Shaping a nanobody to an aromatic and charged site on an MmcQ-like protein

The site on this MmcQ-like protein poses a mixed chemical problem. Aromatic rings and methionines lie near lysine and arginine side chains and a loop with exposed backbone groups. A binder has to cover the nonpolar surfaces while finding partners for the polar groups it takes away from water. All structures and binding effects described here come from computer prediction, not from laboratory tests.

The target sequence is: MPDAEDVRRIALSLPDTTEKVAWSMPTFRVAGKMFATLPEDETSIAVRCPKEERDELALAEPEKFWIAGHEAQFAWVRVRLAALEDEGELRDILADSWRQAAPPRLLEAHPRLGLPPEEARSGRSPRP

The starting nanobody sequence is: QVQLVETGGGLVQAGGSLRLSCAASGSLSNVLLMGWFRQAPGKEREFVATIYWSDGSTYYADSVKGRFTISRDNGKNMVYLQMHSLKPEDTAIYYCAAILDRDDAAPIEFDYWGQGTQVTVSS

Here is the predicted structure of the unmutated complex.
């Protein structure tokens, strides 16, 4: 199961990504724009997710995804690390959020990063 | 566009009280929340308090809970920080900040900042 060290390692492996502490927690930013946080208890992360998609995820997989009440008006979702199957799933979640924050020059340089595989490996579905 | 101007800073003795005001102007219909931050000399800017614009819900840093109260005036574009039981470690420049209600808004990432007002707490 992925942990806080895996989050830090994988997030910082994404292009032009830096870590900055804000409100006493690590935040991860691509070209300065925040795409993930690691709250103090290190059991979860928050990442960018369109509101309609996050609502569907939280309904379908509530053990893995939820919406913090004070964050309901933001296009962000909370993810429970202990509910993730492996580092590959964590990487996919972080990369998808990275793509939502990355400037056009990075999207052009990394056109497949953060997209679901078109011919996904067994057991993976396209992002909804 | 939103402009924020802080007032009410000054010199106060430890144990004293002070009320900061933040006057907001511009396109306020899309403000999601406002907050106060502070920065002591040589230190990082730190969170103090936030208030949701629509329903008035509040959140505080642990270091100020029970001593500081954030509020807004419903009939005016004003946000206040009432400070009680002030300590020398509360000495800082206090900044007002706002998050806009946009698709790409992030929690804790503020879009607009005021110029700041100095609070000095003497022993």
């Amino acid at each position: 199961m992925p942990d806080a060290e895996d989050v830090r390692r994988i997030a910082l492996s994404l292009p032009d990504t830096t870590e900055k502490v804000a409100w006493s927690m690590p935040t991860f930013r691509v070209a300065g724009k925040m795409f993930a946080t690691l709250p103090e208890d290190e059991t979860s992360i928050a990442v960018r997710c369109p509101k309609e998609e996050r609502d569907e995820l939280a309904l379908a997989e509530p053990e893995k995804f939820w919406i913090a009440g004070h964050e309901a008006q933001f296009a962000w979702v909370r993810v429970r690390l202990a509910a993730l199957e492996d580092e590959g799933e964590l990487r996919d979640i972080l990369a998808d959020s990275w793509r939502q924050a990355a400037p056009p020059r990075l999207l052009e340089a990394h056109p497949r990063l953060g997209l679901p595989p078109e011919e996904a490996r067994s057991g993976r579905s396209p992002r909804p | 566009q939103v402009q924020l101007v802080e007032t009410g800073g000054g010199l106060v003795q430890a144990g004293g009280s002070l009320r900061l005001s933040c006057a907001a102007s511009g396109s306020l219909s899309n403000v999601l929340l406002m907050g106060w931050f502070r920065q002591a000399p040589g230190k990082e800017r730190e969170f103090v308090a936030t208030i949701y614009w629509s329903d008035g819900s509040t959140y505080y840093a642990d270091s100020v809970k029970g001593r500081f109260t954030i509020s807004r005036d419903n009939g005016k574009n004003m946000v206040y920080l009432q400070m009680h039981s002030l300590k020398p470690e509360d000495t800082a420049i206090y900044y007002c900040a706002a998050i806009l209600d946009r698709d790409d808004a992030a929690p804790i990432e503020f879009d607009y900042w005021g110029q700041g007002t100095q609070v000095t707490v003497s022993s």

Residues are numbered sequentially along each chain, without an antibody numbering scheme. In the starting model, the nanobody's CDR3 loop reaches across target Trp23, Met34, Phe74 and Trp76 and forms salt bridges with target Lys33 and Arg29. CDR1 and CDR2 meet the target loop that includes His70 and Gln73. Every mutation is in the binder, and each design is compared with the baseline, the best design up to that point.

The first design carries Pro107→Leu. Predicted affinity worsens. The CDR3 proline nestles against target Glu71, Phe74 and Trp76, whereas the leucine variant cannot be placed reliably on the target. Leucine is also nonpolar, but it lacks the compact ring that restrains the backbone and may help this loop fit.

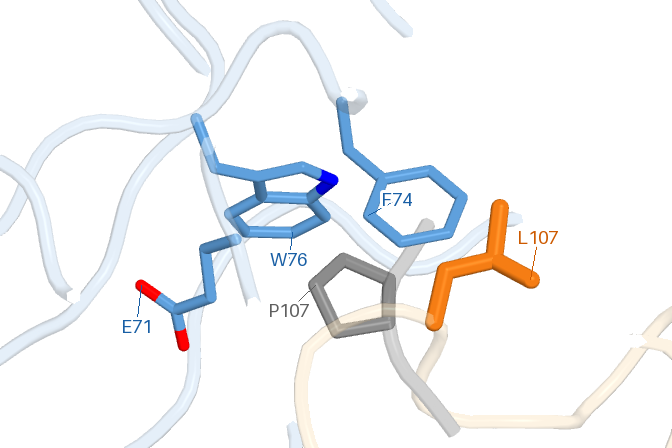
Pro107→Leu beside target Glu71, Phe74 and Trp76, with the old side chain in gray, the new one in orange and target residues in blue. These views use one predicted model apiece and draw its polar contacts as dashes; the text follows the consensus of the predictions, so the two can differ.

With Tyr52→Gln/Pro107→Ile installed, the nanobody is predicted to be an inferior binder. Tyr52 in CDR2 lies against target His70 and Gln73 and hydrogen bonds to the His70 backbone. The double mutant gives up both this aromatic ring and the proline, and has no dependable modelled position. Either change could be responsible.

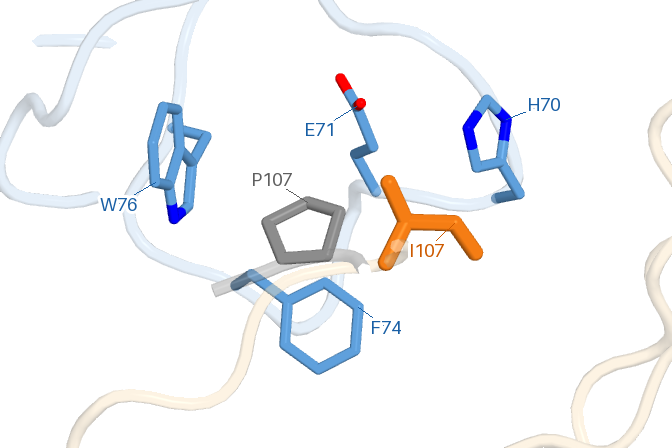
Pro107→Ile with target His70, Glu71, Phe74 and Trp76.

The Asp101→Gly/Ala106→Asp mutant looks like a step backward in the prediction. Both positions are in CDR3, where Asp101 makes no consistent target contact and Ala106 rests on target Trp76. Again no convincing complex emerges. Glycine may loosen the loop, or aspartate may be a poor neighbor for the indole ring.

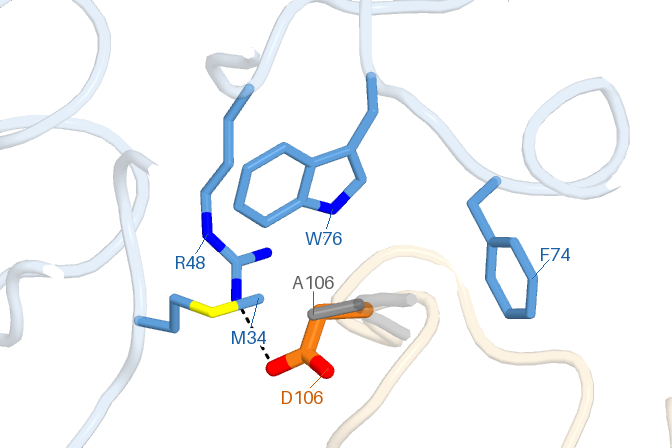
Ala106→Asp with target Met34, Arg48, Phe74 and Trp76.

For Ile108→Asn, computed binding improves. The CDR3 isoleucine touches target Trp23 and Met34. Asparagine lets go of Met34 but stays against Trp23, to which the binder backbone now hydrogen bonds. Binder Tyr59 also gains a hydrogen bond to the backbone of target Gly69, suggesting that the polar side chain lets the whole interface settle differently. This design becomes the baseline.

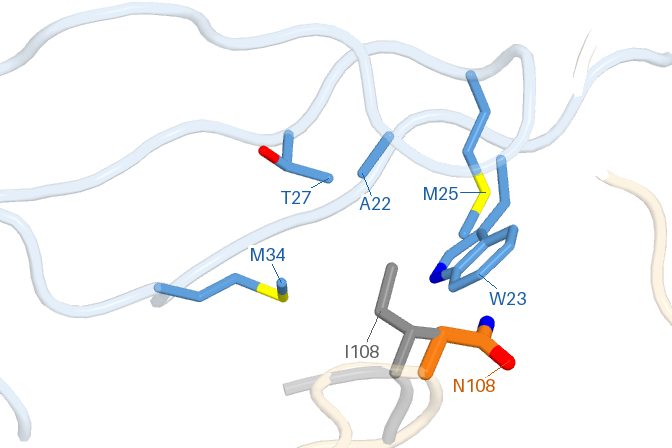
Ile108→Asn with target Trp23, Met25 and Met34.

The next design introduces Leu33→Ala. Predicted affinity improves. The CDR1 leucine contacts target Phe74, and alanine makes no lasting contact. However, binder Phe47 and Thr50 now reach target Trp23, and Ser54 trades its hydrogen bond to target Gln73 for one to the Gly69 backbone. Binder Tyr52 loses its Gln73 contact and its bond to the His70 backbone. Removing bulk may allow a better overall seating, and Ala33 joins Asn108 in the baseline.

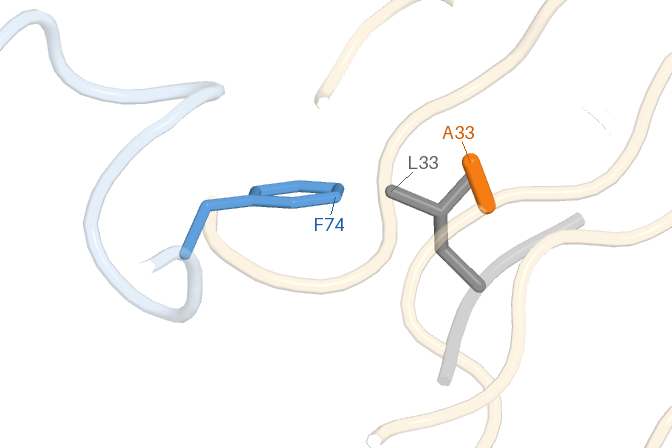
Leu33→Ala beside target Phe74.

With Ala106→Asp installed alone, the nanobody is expected to bind more weakly. The residue leaves target Trp76 for Met34, while binder Glu109 loses its own contact with that methionine. A carboxylate is costly to remove from water, and these nonpolar neighbors probably offer little in return.

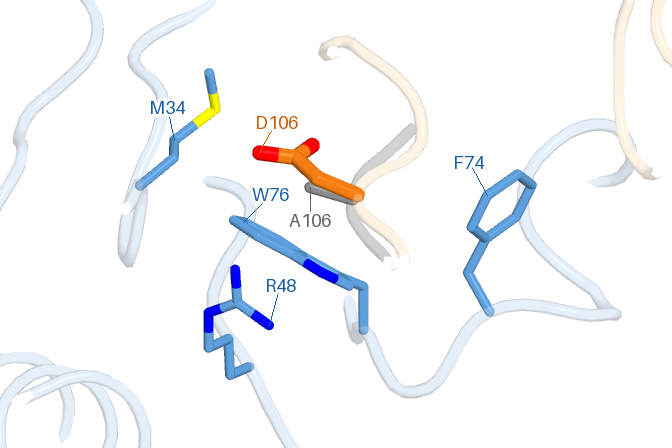
Ala106→Asp near target Met34, Arg48, Phe74 and Trp76.

The Asn108→Ile reversion looks like a large step backward in the model. Isoleucine keeps the backbone hydrogen bond to target Trp23 and adds contacts with Met25 and Met34, so that bond alone cannot explain asparagine's advantage. In CDR2, Tyr52 regains target Gln73, but Ser54 loses its bonds to the Gly69 and His70 backbone and Asp55 leaves Gly69. Extra local packing seems to come at the expense of the fit elsewhere.

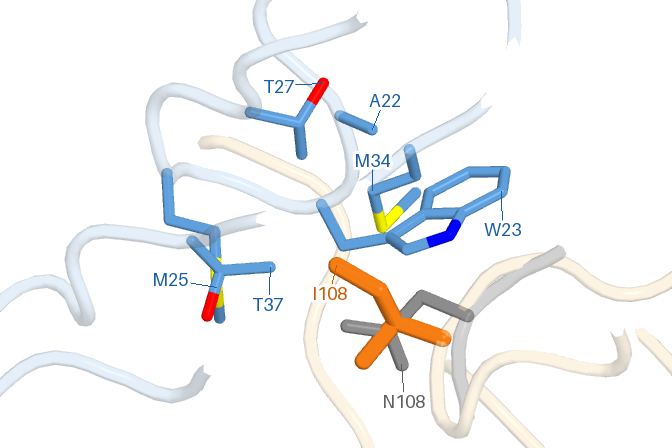
Asn108→Ile with target Trp23, Met25 and Met34.

For Ser54→Ala, computed binding holds about level. The CDR2 serine hydrogen bonds to the backbone of target Gly69 and His70. Alanine gives up those bonds, stays against target Gln73 and bonds to it through its own backbone. The hydroxyl thus appears dispensable, though the baseline remains unchanged.

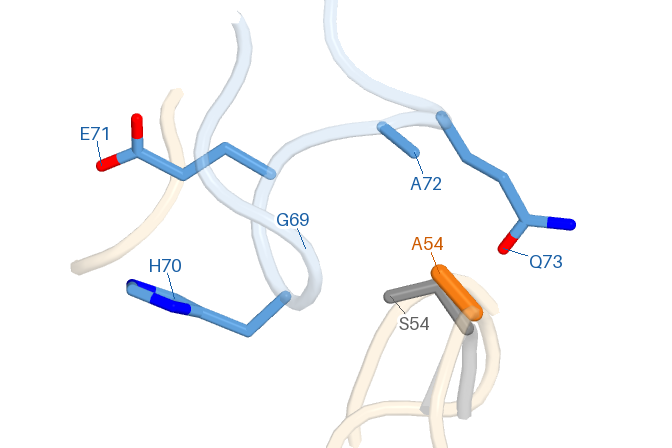
Ser54→Ala along the target loop from Gly69 to Gln73.

Another design carries Phe110→Trp. Predicted affinity worsens sharply. The CDR3 phenylalanine sits against target Trp23, but tryptophan finds no stable contact and the nanobody shifts. Binder Phe47 and Thr50 lose Trp23, and Leu32 loses target Gln73. Binder Arg45 reaches Trp23 and Tyr52 recovers its earlier contacts, evidently without compensating. The larger ring probably does not fit.

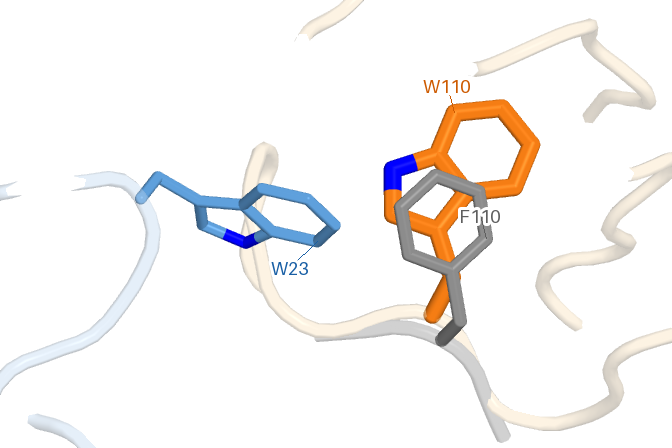
Phe110→Trp beside target Trp23.

With Asp55→Tyr installed, the model predicts an inferior binder. The CDR2 aspartate touches target Gly69 and His70 and hydrogen bonds to the His70 backbone. Tyrosine keeps only the Gly69 contact, and neighboring Ser54 loses its bonds to the same loop. A short carboxylate seems better matched to this backbone than a bulky ring.

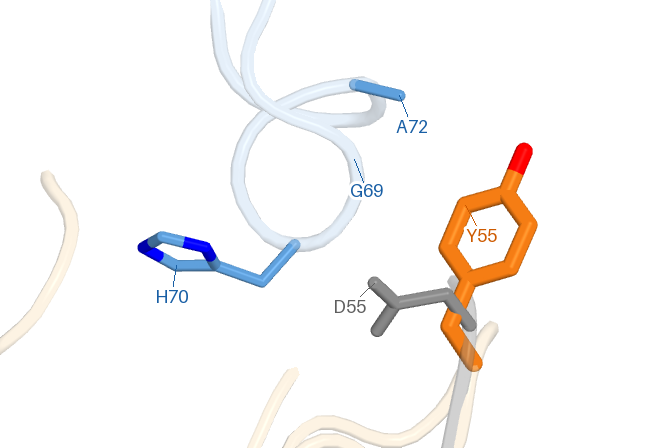
Asp55→Tyr with target Gly69, His70 and Ala72.

The Ser54→Ala/Ala105→Pro mutant looks like an improvement in the prediction. Ala54 stays against target Gln73 without the serine's hydrogen bonds. In CDR3, Pro105 retains the contact with target Phe74 but not alanine's backbone bond to Trp76, and binder Ala106 gains target Met34. Since Ser54→Ala alone makes little difference, the proline is the likelier source of the gain, perhaps by stiffening the loop. Both mutations enter the baseline.

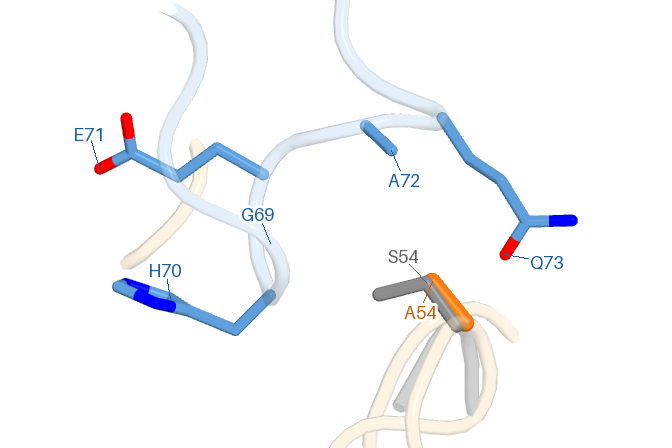
Ser54→Ala, shown from the double mutant, with target Gly69, His70 and Gln73.

For Asp55→Ser, computed binding worsens. Serine only grazes target Gly69 and His70, and the aspartate's hydrogen bond is gone. As both a smaller and a larger replacement fare worse, the position appears to depend on aspartate's particular reach and ability to accept hydrogen bonds.

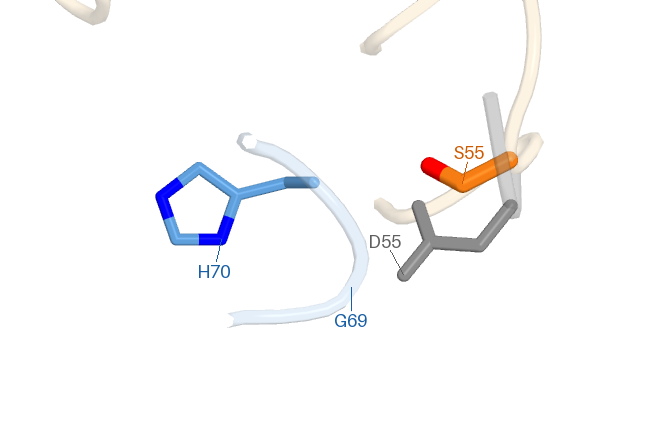
Asp55→Ser with target Gly69 and His70.

The next design combines Leu32→Met/Asp104→Tyr. Predicted affinity drops steeply. Leu32 in CDR1 covers target Gln73 and Phe74, while Asp104 in CDR3 forms salt bridges with target Lys33 and Arg48 and a backbone hydrogen bond to Arg48. The mutant has no trustworthy binding position. Losing the negative charge is a plausible cause, but its effect cannot be separated from that of the methionine.

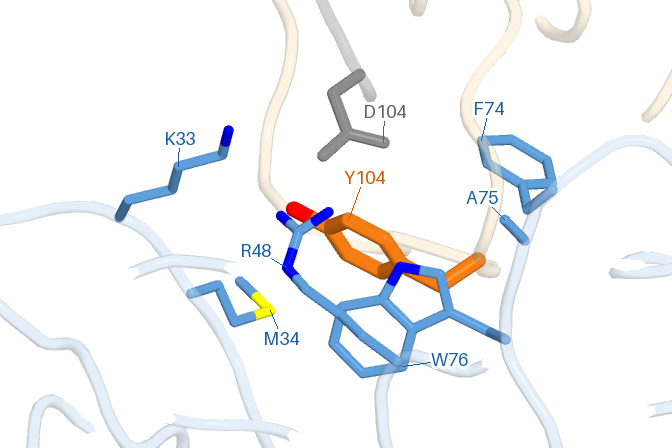
Asp104→Tyr, laid onto the earlier design's pose, with target Lys33, Arg48, Phe74 and Trp76.

With Leu32→Tyr/Asp55→Glu installed, the nanobody is expected to be a far inferior binder. The model cannot settle on a complex. Tyrosine may crowd target Gln73 and Phe74, and glutamate, although it keeps the charge, may overshoot the His70 backbone. Neither explanation is tested separately.

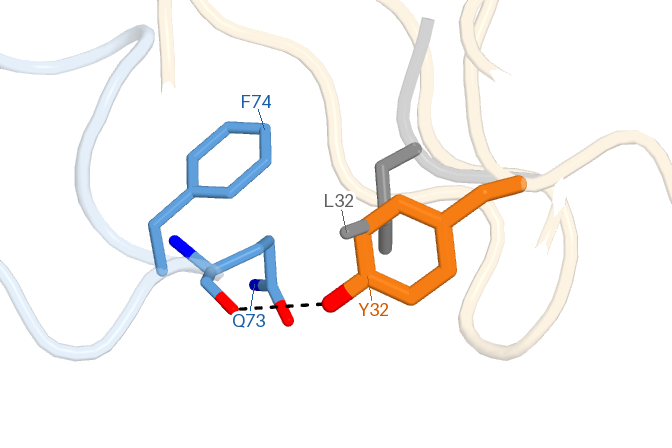
Leu32→Tyr beside target Gln73 and Phe74.

The single Pro107→Ile mutant looks like a major step backward in the calculation. The proline still lies against target Glu71, Phe74 and Trp76 in this baseline, and with isoleucine no reliable arrangement is found. A branched hydrophobic side chain apparently cannot stand in for the ring.

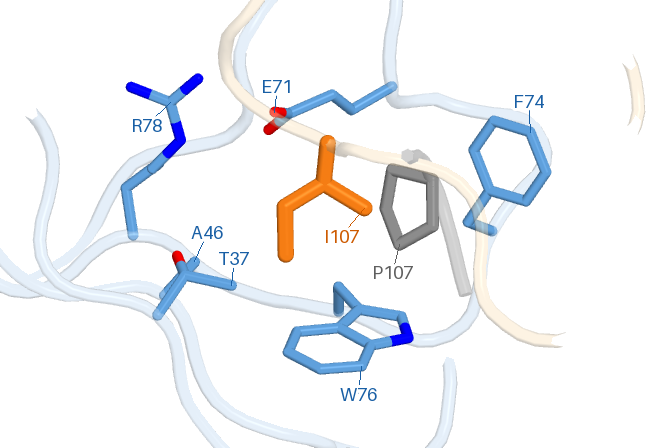
Pro107→Ile with target Glu71, Phe74, Trp76 and Arg78.

For Pro107→Leu on the present baseline, computed binding worsens greatly. As in the starting nanobody, the modelled complex becomes uncertain once proline is taken from beside target Phe74 and Trp76. The accumulated mutations do not appear to relieve the need for its shape or rigidity.

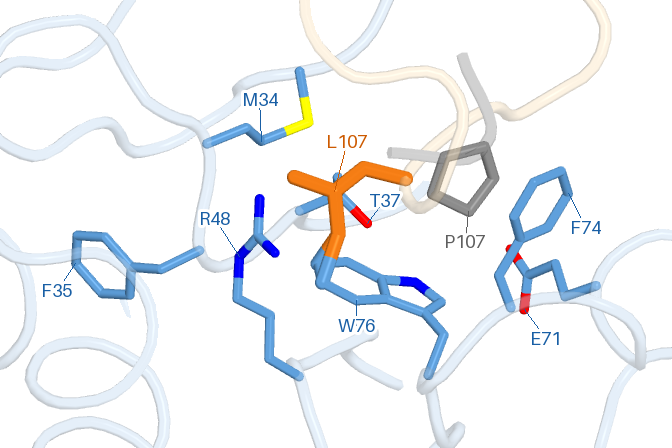
Pro107→Leu with target Met34, Glu71, Phe74 and Trp76.

The best design overall carries Leu33→Ala/Ser54→Ala/Ala105→Pro/Ile108→Asn. It is predicted to bind far better than the starting nanobody, although confidence in its modelled interface is only moderate.

Its sequence is: QVQLVETGGGLVQAGGSLRLSCAASGSLSNVLAMGWFRQAPGKEREFVATIYWADGSTYYADSVKGRFTISRDNGKNMVYLQMHSLKPEDTAIYYCAAILDRDDPAPNEFDYWGQGTQVTVSS

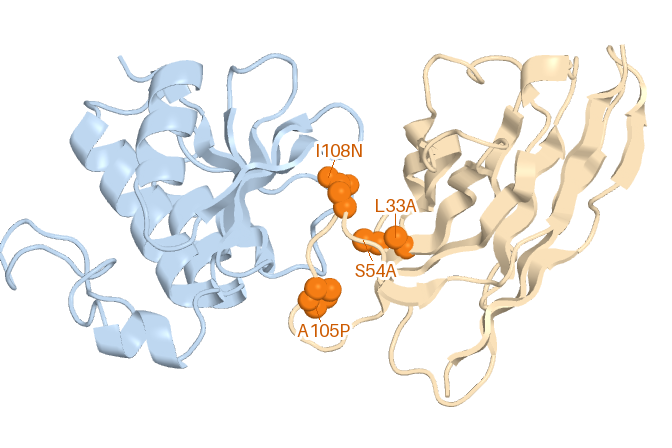
The final complex, with the target in pale blue, the binder in pale orange and the side chains that differ from the start as orange spheres.

The predictions favor a binder that meets target Phe74 and Trp76 with a compact, restrained CDR3: proline at 107, alanine at 106 and probably proline at 105. Target Trp23 is surrounded by binder Phe37, Phe47, Asn108 and Phe110, with asparagine preferred to isoleucine at 108 and phenylalanine to tryptophan at 110. The target loop from Gly69 to Phe74 is best served by aspartate at binder position 55, supported by Leu32, Tyr52 and Tyr59. Alanine is favored at binder position 33 and suffices at 54. Binder Asp104 pairs with target Lys33 and Arg48, and Glu109 with target Arg29, though neither acid is tested on its own.

The changes to avoid are replacing Pro107 with a branched side chain, placing an acid at 106, enlarging Phe110 and exchanging Asp55 for serine or tyrosine. Across these models, the fit of the whole nanobody appears to matter more than added hydrophobic contact at any single position.